# Mutating a minibinder against a Methanoplanus DNA polymerase beta domain protein

The target was a region of a DNA polymerase beta domain protein from Methanoplanus: MYSPEKLNESDLTDDEKELVKSVCEELMAYPFVMAVYLFGSHAKCCSKPYSDIDIAVLLREPAERNEIETAGSYSSKVLDVEIFSLMPITVKMGIIYDGILLFSRDSRYLRDITRANLLEYFDSEPMRRRVNKRFISSFSLK

The starting design was a 65-residue minibinder: SEEELESLQLDLAFYLNPYATVKGLFNKFTGEGEPELVEVTGNRLKVLAAKIAATRRKIEAVRAQ

Predicted complex (target, then binder):
Amino acid sequence: MYSPEKLNESDLTDDEKELVKSVCEELMAYPFVMAVYLFGSHAKCCSKPYSDIDIAVLLREPAERNEIETAGSYSSKVLDVEIFSLMPITVKMGIIYDGILLFSRDSRYLRDITRANLLEYFDSEPMRRRVNKRFISSFSLK
Amino acid sequence: SEEELESLQLDLAFYLNPYATVKGLFNKFTGEGEPELVEVTGNRLKVLAAKIAATRRKIEAVRAQ
């Protein structure tokens, strides 16, 4: 599945859409690239002038170092390519929630990865709550 | 006590925030026709709802003192 028309849901300019399409089409030619998302401020339609374009790439797991380097080599001054599996869980959840899925090689693989990240997010909630509560309480100690 | 009530109110806020996020995901996956993801998020909503209800009961009990 390749759905470049979904870029119309973003606040990208026409030139920026062509750049994203070009990068996505090159990335999807690699068999180890399983999905490509547009995420961040452009996907949420809240970008500012000179905001970088954020691309997340889901690689077949386990990913080889050279595969990570190949995908990351598509970053430029105006466009960041980041590897989905290397992101903090809270960033991955934001991509799942608000990201625009441009390409998926295997819908079941993507569903299984999404399910696994949901479960990880749910399992880590008590630790995140405890940390956040401790941080707030430290301001109350005075 | 004010300290006990403040701690419970923080707990409530920290459950309500993930509840809203997971509800959004549940609605998204329902619209996309993803029943496996609907089930996972739905089960989590039940857990969070129970925690919210329990925290509200504790707050009510403290306020009744």

The site lay on target helices and mixed two kinds of chemistry. The target's Y97, L118 and F122 formed a largely hydrophobic middle, flanked by R108, R111 and R115 at one end and E125, R129 and K133 at the other. The binder covered it with two helices joined by a loop.

Every structure and binding effect described here was predicted by computation, not measured. Each mutant was made from the best design so far and compared with it.

## P35A

P35A was predicted to be harmless. Neither proline nor alanine at this position, at the start of the binder's second helix, made lasting contact with the target. The binder's V40 lost touch with the target's L119 and F122, at no apparent cost. The starting design stayed in place.

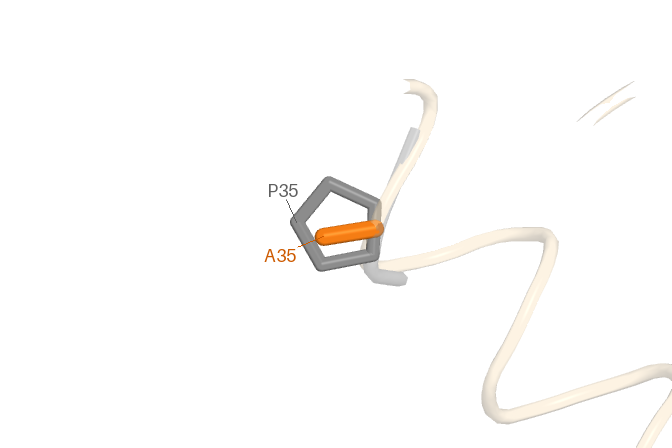
P35A, with the old side chain in gray and the new one in orange; target residues, blue in close-ups, are too distant to appear here. Only one of the repeated predictions is pictured each time, with dashes for its possible hydrogen bonds; the description keeps to bonds found in a majority of the models.

## F14L

The prediction for F14L was that it would be helpful. In the binder's first helix, phenylalanine had rested against the target's R129, N132, K133 and I136, whereas leucine reached only R129 and K133. A smaller hydrophobic group may have fitted more comfortably against the carbon stems of those basic residues, though the contacts alone did not explain the gain. F14L was carried forward.

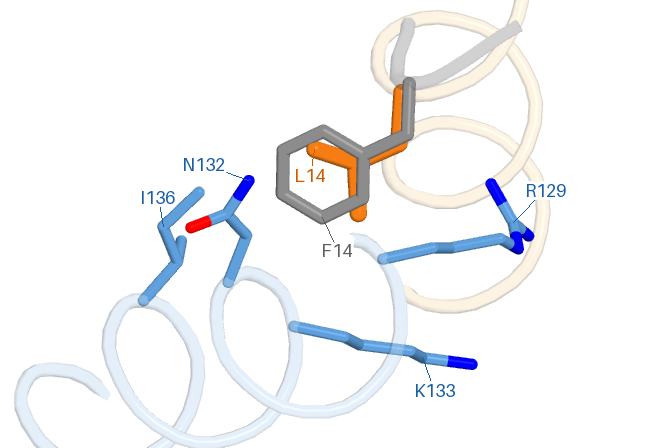
F14L beside the target's R129, N132, K133 and I136.

## L10K+L25H

Together, L10K+L25H were predicted to be very harmful. Both positions lay in the binder's first helix. L10 had touched the target's K133 and I136, while lysine kept I136 and hydrogen-bonded to S137. L25 had leaned on the target's I96 and Y97, and histidine kept both while adding M93, including a hydrogen bond to its backbone. Elsewhere, the binder's V40 lost the target's L118.

New hydrogen bonds do not always repay the cost of taking polar groups out of water, which may have been the trouble here. Neither mutation could be blamed individually, and both were dropped.

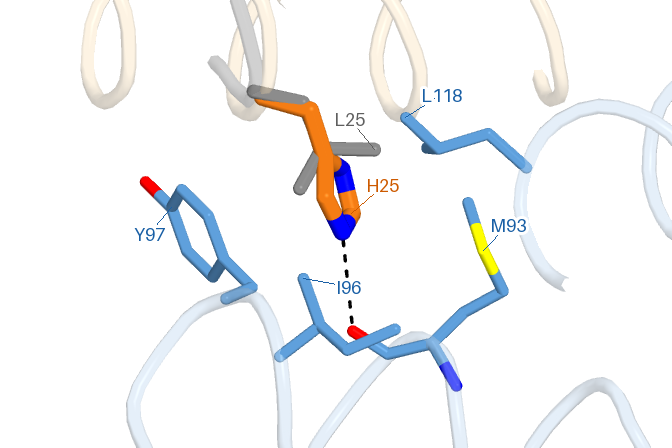
L25H among the target's M93, I96, Y97 and L118.

## E60A

E60A came out as harmless in the prediction. Far along the binder's second helix, neither glutamate nor alanine engaged the target steadily, so there was probably little to lose or gain. The mutation was not kept.

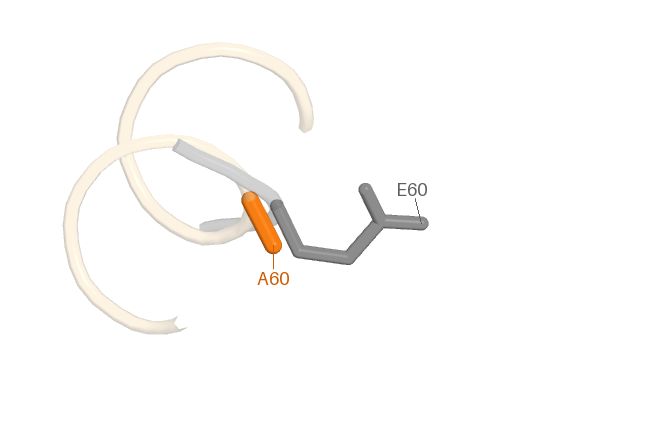
E60A, with no target residue near enough to draw.

## E34Q

In the binder's loop, E34Q was predicted to be harmless. Glutamate had formed a salt bridge with the target's R111, which the neutral glutamine only grazed. The binder's E36 picked up a salt bridge to that same arginine, perhaps covering the loss. The best design so far retained E34.

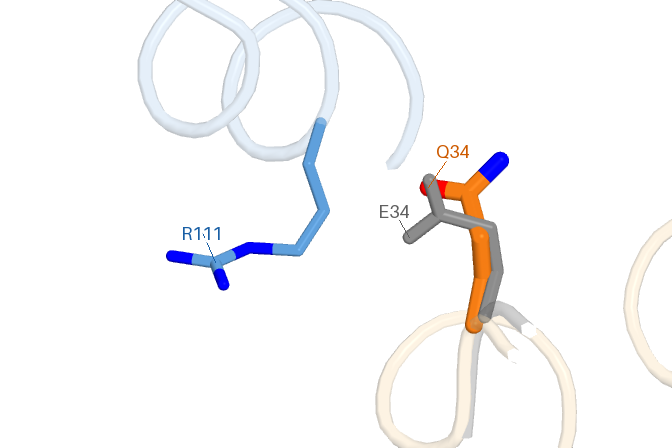
E34Q next to the target's R111.

## E34K

Reversing the same charge with E34K was predicted to be severely harmful. The salt bridge to the target's R111 disappeared, and lysine paired with the target's D15 instead. The binder's V40 also came away from the target's R115 and L118. Since glutamine had been tolerated, the likelier problem was a positive charge unsettling the loop's position beside R111. The mutant was discarded.

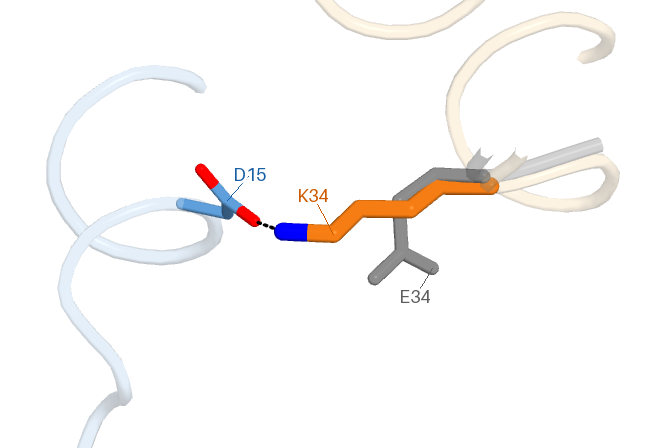
E34K and the target's D15, with the old binder laid onto the new pose.

## E36Y

E36Y was predicted to be harmful. Early in the binder's second helix, glutamate had bridged to the target's R108 and rested on R111, although it also sat near the like-charged D112. Tyrosine lay against R111 and R115 and hydrogen-bonded to the latter. The ring may have suited this charged patch less well than a flexible side chain, but the contacts did not settle the cause. E36 stayed.

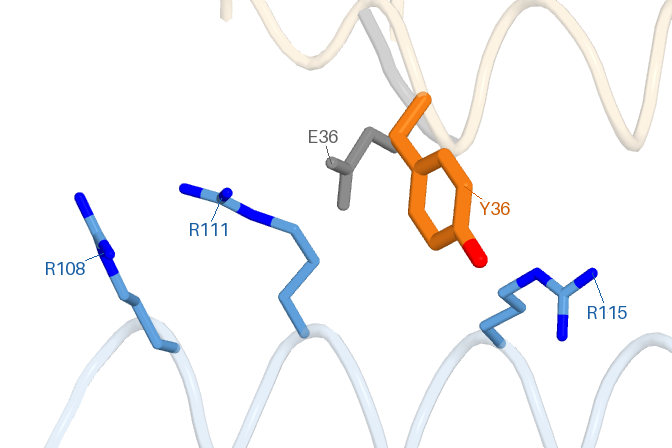
E36Y with the target's R108, R111 and R115.

## Y15K

Y15K, in the binder's first helix, was modelled as harmless. Lysine lay along the target's R129 as tyrosine had, now with like charges close together, and the binder's K51 also ended up near that arginine. Long side chains can touch through their stems while turning their charges toward water, which might explain the tolerance. The mutation was not adopted.

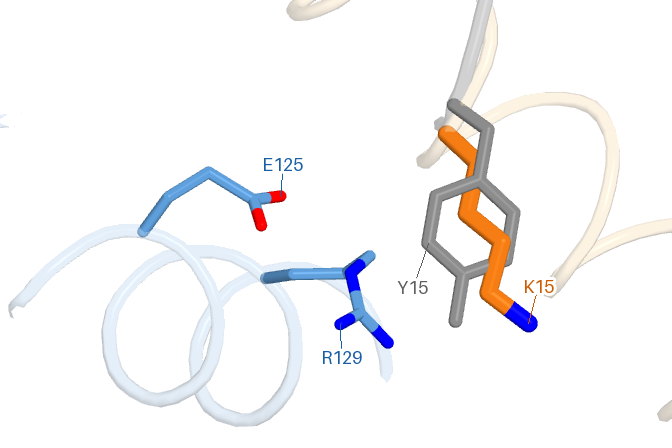
Y15K near the target's E125 and R129.

## S7W+R44P

The double mutant S7W+R44P was predicted to be very harmful. S7, in the binder's first helix, had hydrogen-bonded to the target's K133. R44, in the second, had rested on the target's F122 and formed a salt bridge with E125.

The mutant could not be placed reliably on the target, so its contacts were unknown. Proline tends to break helices and tryptophan needs far more room than serine, so either could have been responsible. Neither was kept.

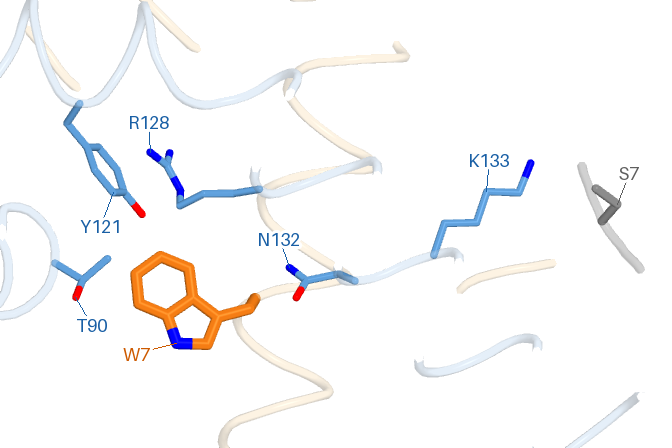
S7W laid onto the earlier design's pose, with the target's T90, Y121, R128, N132 and K133.

## K28W

A strongly harmful effect was predicted for K28W. Late in the binder's first helix, lysine had only brushed the target's I96 and Y97, and tryptophan found no stable partner there. So small a change in contacts did not explain so large a setback. Lysine was retained.

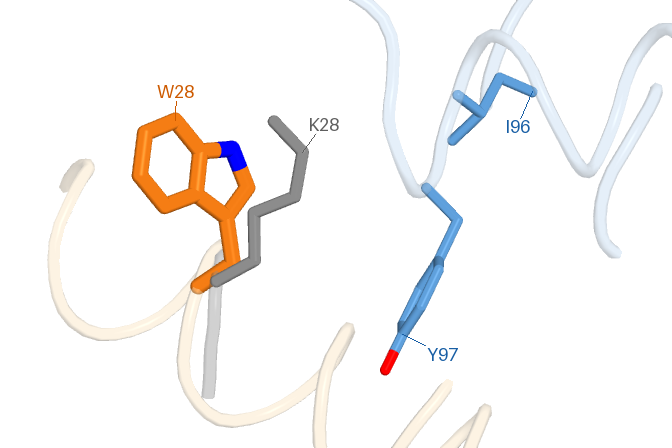
K28W beside the target's I96 and Y97.

## N17R

N17R was predicted to be harmless. Asparagine at this first-helix position had no persistent contact, and the longer arginine just reached the target's N132. Such a glancing touch probably added little, and the best design so far was unchanged.

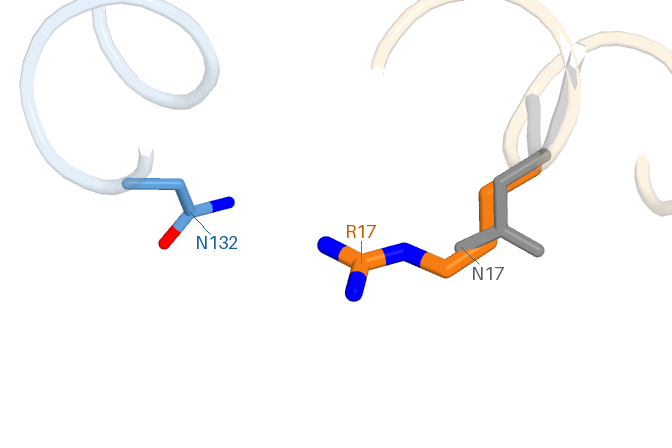
N17R and the target's N132.

## R44V

On its own, R44V was predicted to be severely harmful. The binder's arginine had reached the target's F122 and E125, but with valine no dependable bound arrangement emerged. Short, branched valine lacks arginine's reach and is less at home in a helix. Proline shares both drawbacks, so this reading also fitted the earlier double mutant. R44 stayed.

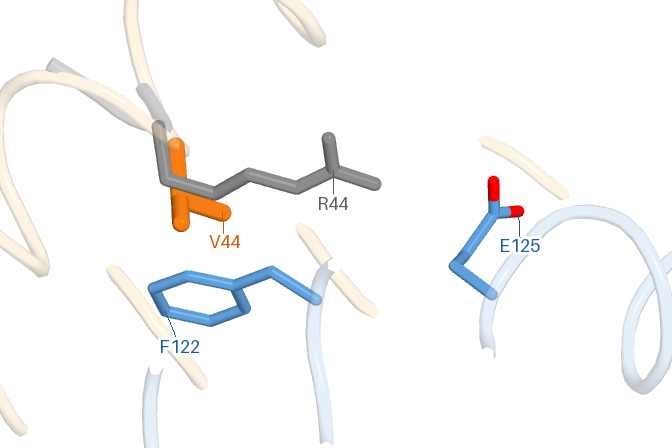
R44V laid onto the earlier design's pose, with the target's F122 and E125.

## P18E

P18E was predicted to be helpful. Proline, within the binder's first helix, had made no sustained contact, whereas glutamate formed a salt bridge with the target's R128 despite lying near the acidic E125. The binder's L14 and Y15 gained contact with the target's N132 and E125, respectively, while the binder's R44 gave up its salt bridge to E125.

The new charge pair may have helped, as may removing a proline from a helix. The result also suggested that R44 mattered for something beyond its salt bridge. P18E joined F14L in the best design so far.

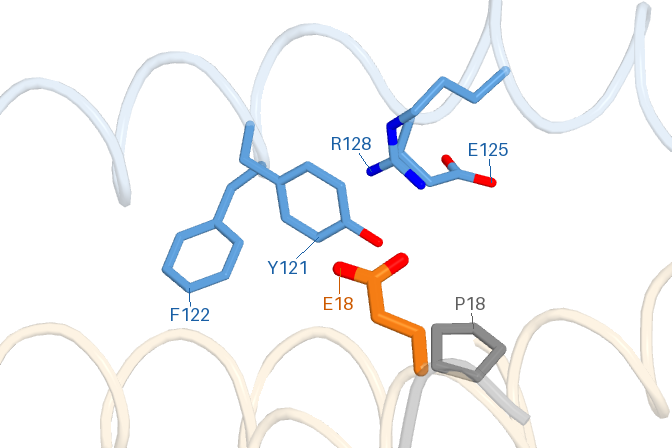
P18E with the target's Y121, F122, E125 and R128.

## K51L

For K51L, the predicted effect was harmless. Neither side chain at this position in the binder's second helix held a contact with the target, so the added hydrophobic surface apparently had nothing to cover. The mutation was left behind.

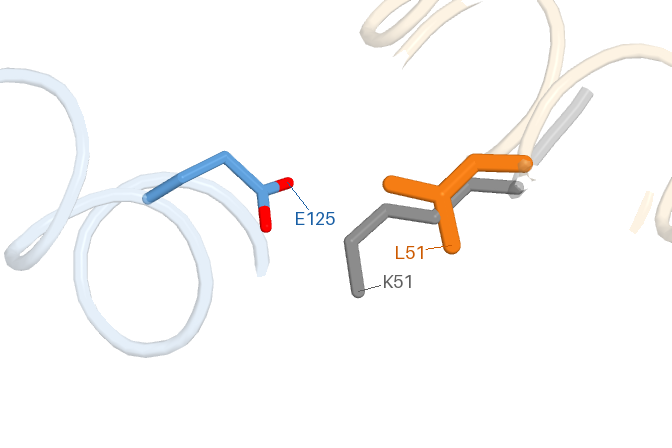
K51L and the target's E125.

## L25F+P35A

Combining L25F+P35A was predicted to be helpful. The binder's L25 had touched the target's I96 and Y97, and phenylalanine extended that reach to M93 and L118. Nearby, the binder's K28 settled against the target's Y97 and its F29 against I96, while its E18 gained contact with the target's E125. Position 35 again stayed off the target, and the binder's V40 again lost the target's L119 and F122.

P35A alone had made no difference in the starting design, which pointed to the aromatic ring filling the hydrophobic patch, although L25F was never tried by itself. Both mutations were carried forward.

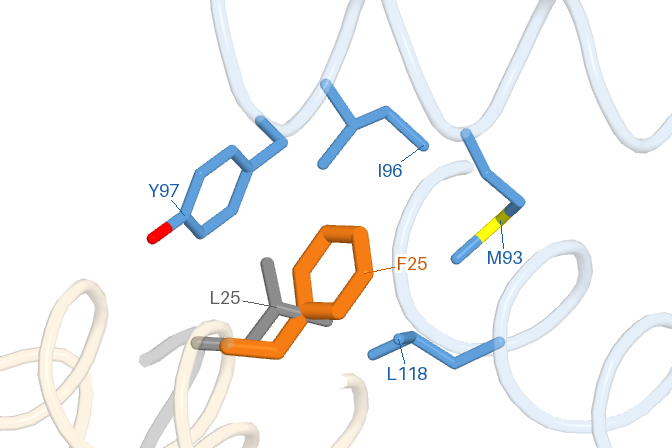
L25F among the target's M93, I96, Y97 and L118.

## E18M

The prediction marked E18M as harmful. Methionine lay against the target's Y121 and E125 but could not replace glutamate's salt bridge to R128, and the contacts of the binder's L10, D11 and L14 shifted. Because methionine suits helices well, this suggested that glutamate's charge had contributed something beyond the removal of proline. E18 was kept.

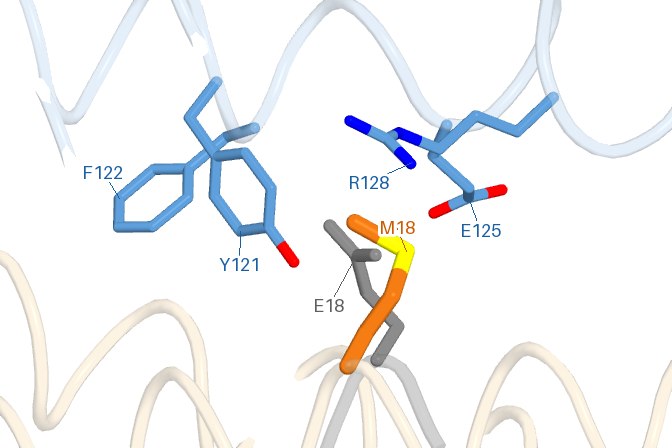
E18M with the target's Y121, F122, E125 and R128.

## E36R

The charge reversal E36R was predicted to be harmless. The binder's glutamate had by now bridged to the target's R108 and R115, while arginine kept only the contact with R111. Relief of the repulsion from the target's D112 may have offset the loss. Lost salt bridges alone therefore seemed a poor explanation for E36Y, though that mutant came from an earlier design. E36R was not adopted.

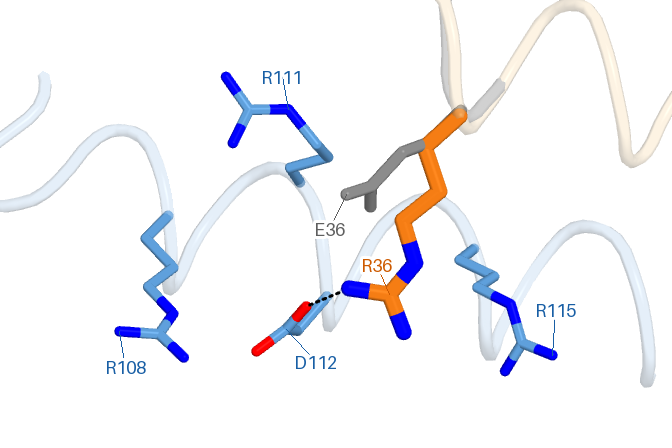
E36R with the target's R108, R111, D112 and R115.

## The final design: F14L+P18E+L25F+P35A

The best design overall was predicted to be far better than the start, with a confidently modelled interface: SEEELESLQLDLALYLNEYATVKGFFNKFTGEGEAELVEVTGNRLKVLAAKIAATRRKIEAVRAQ

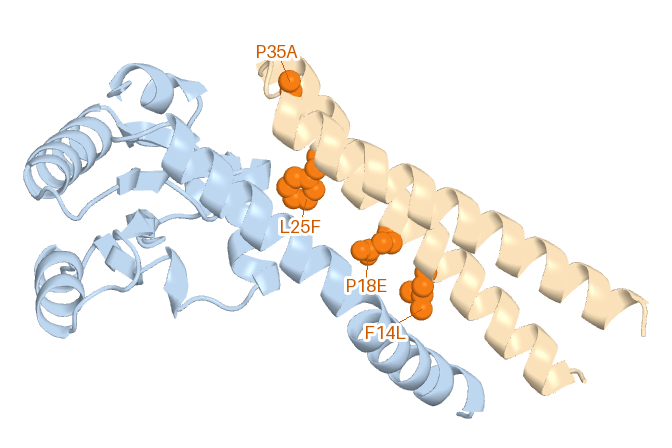
The final complex, with the target in pale blue, the binder in pale orange and the side chains of F14L+P18E+L25F+P35A as orange spheres.

## What this target wanted from a binder

The predictions favored a hydrophobic center with charged partners around it. The binder's V22, F25, F29, L37, V40 and T41 covered the surface around the target's I96, Y97, T114, L118 and F122, and an aromatic ring appeared to suit position 25. At binder position 14, leucine was preferred to phenylalanine.

Around that center, the binder's D11, E18, E34 and E36 paired with basic target residues. The evidence for an acid was best at position 18, facing the target's R128, since position 34 also accepted glutamine and position 36 accepted arginine. Binder position 44 favored a long arginine lying against the target's F122, while the substitutions at 15, 17, 51 and 60 made little difference.

The predictions argued against lysine at binder position 34, tryptophan at 28, tyrosine at 36, methionine in place of E18 and valine at 44, as well as the combinations L10K+L25H and S7W+R44P.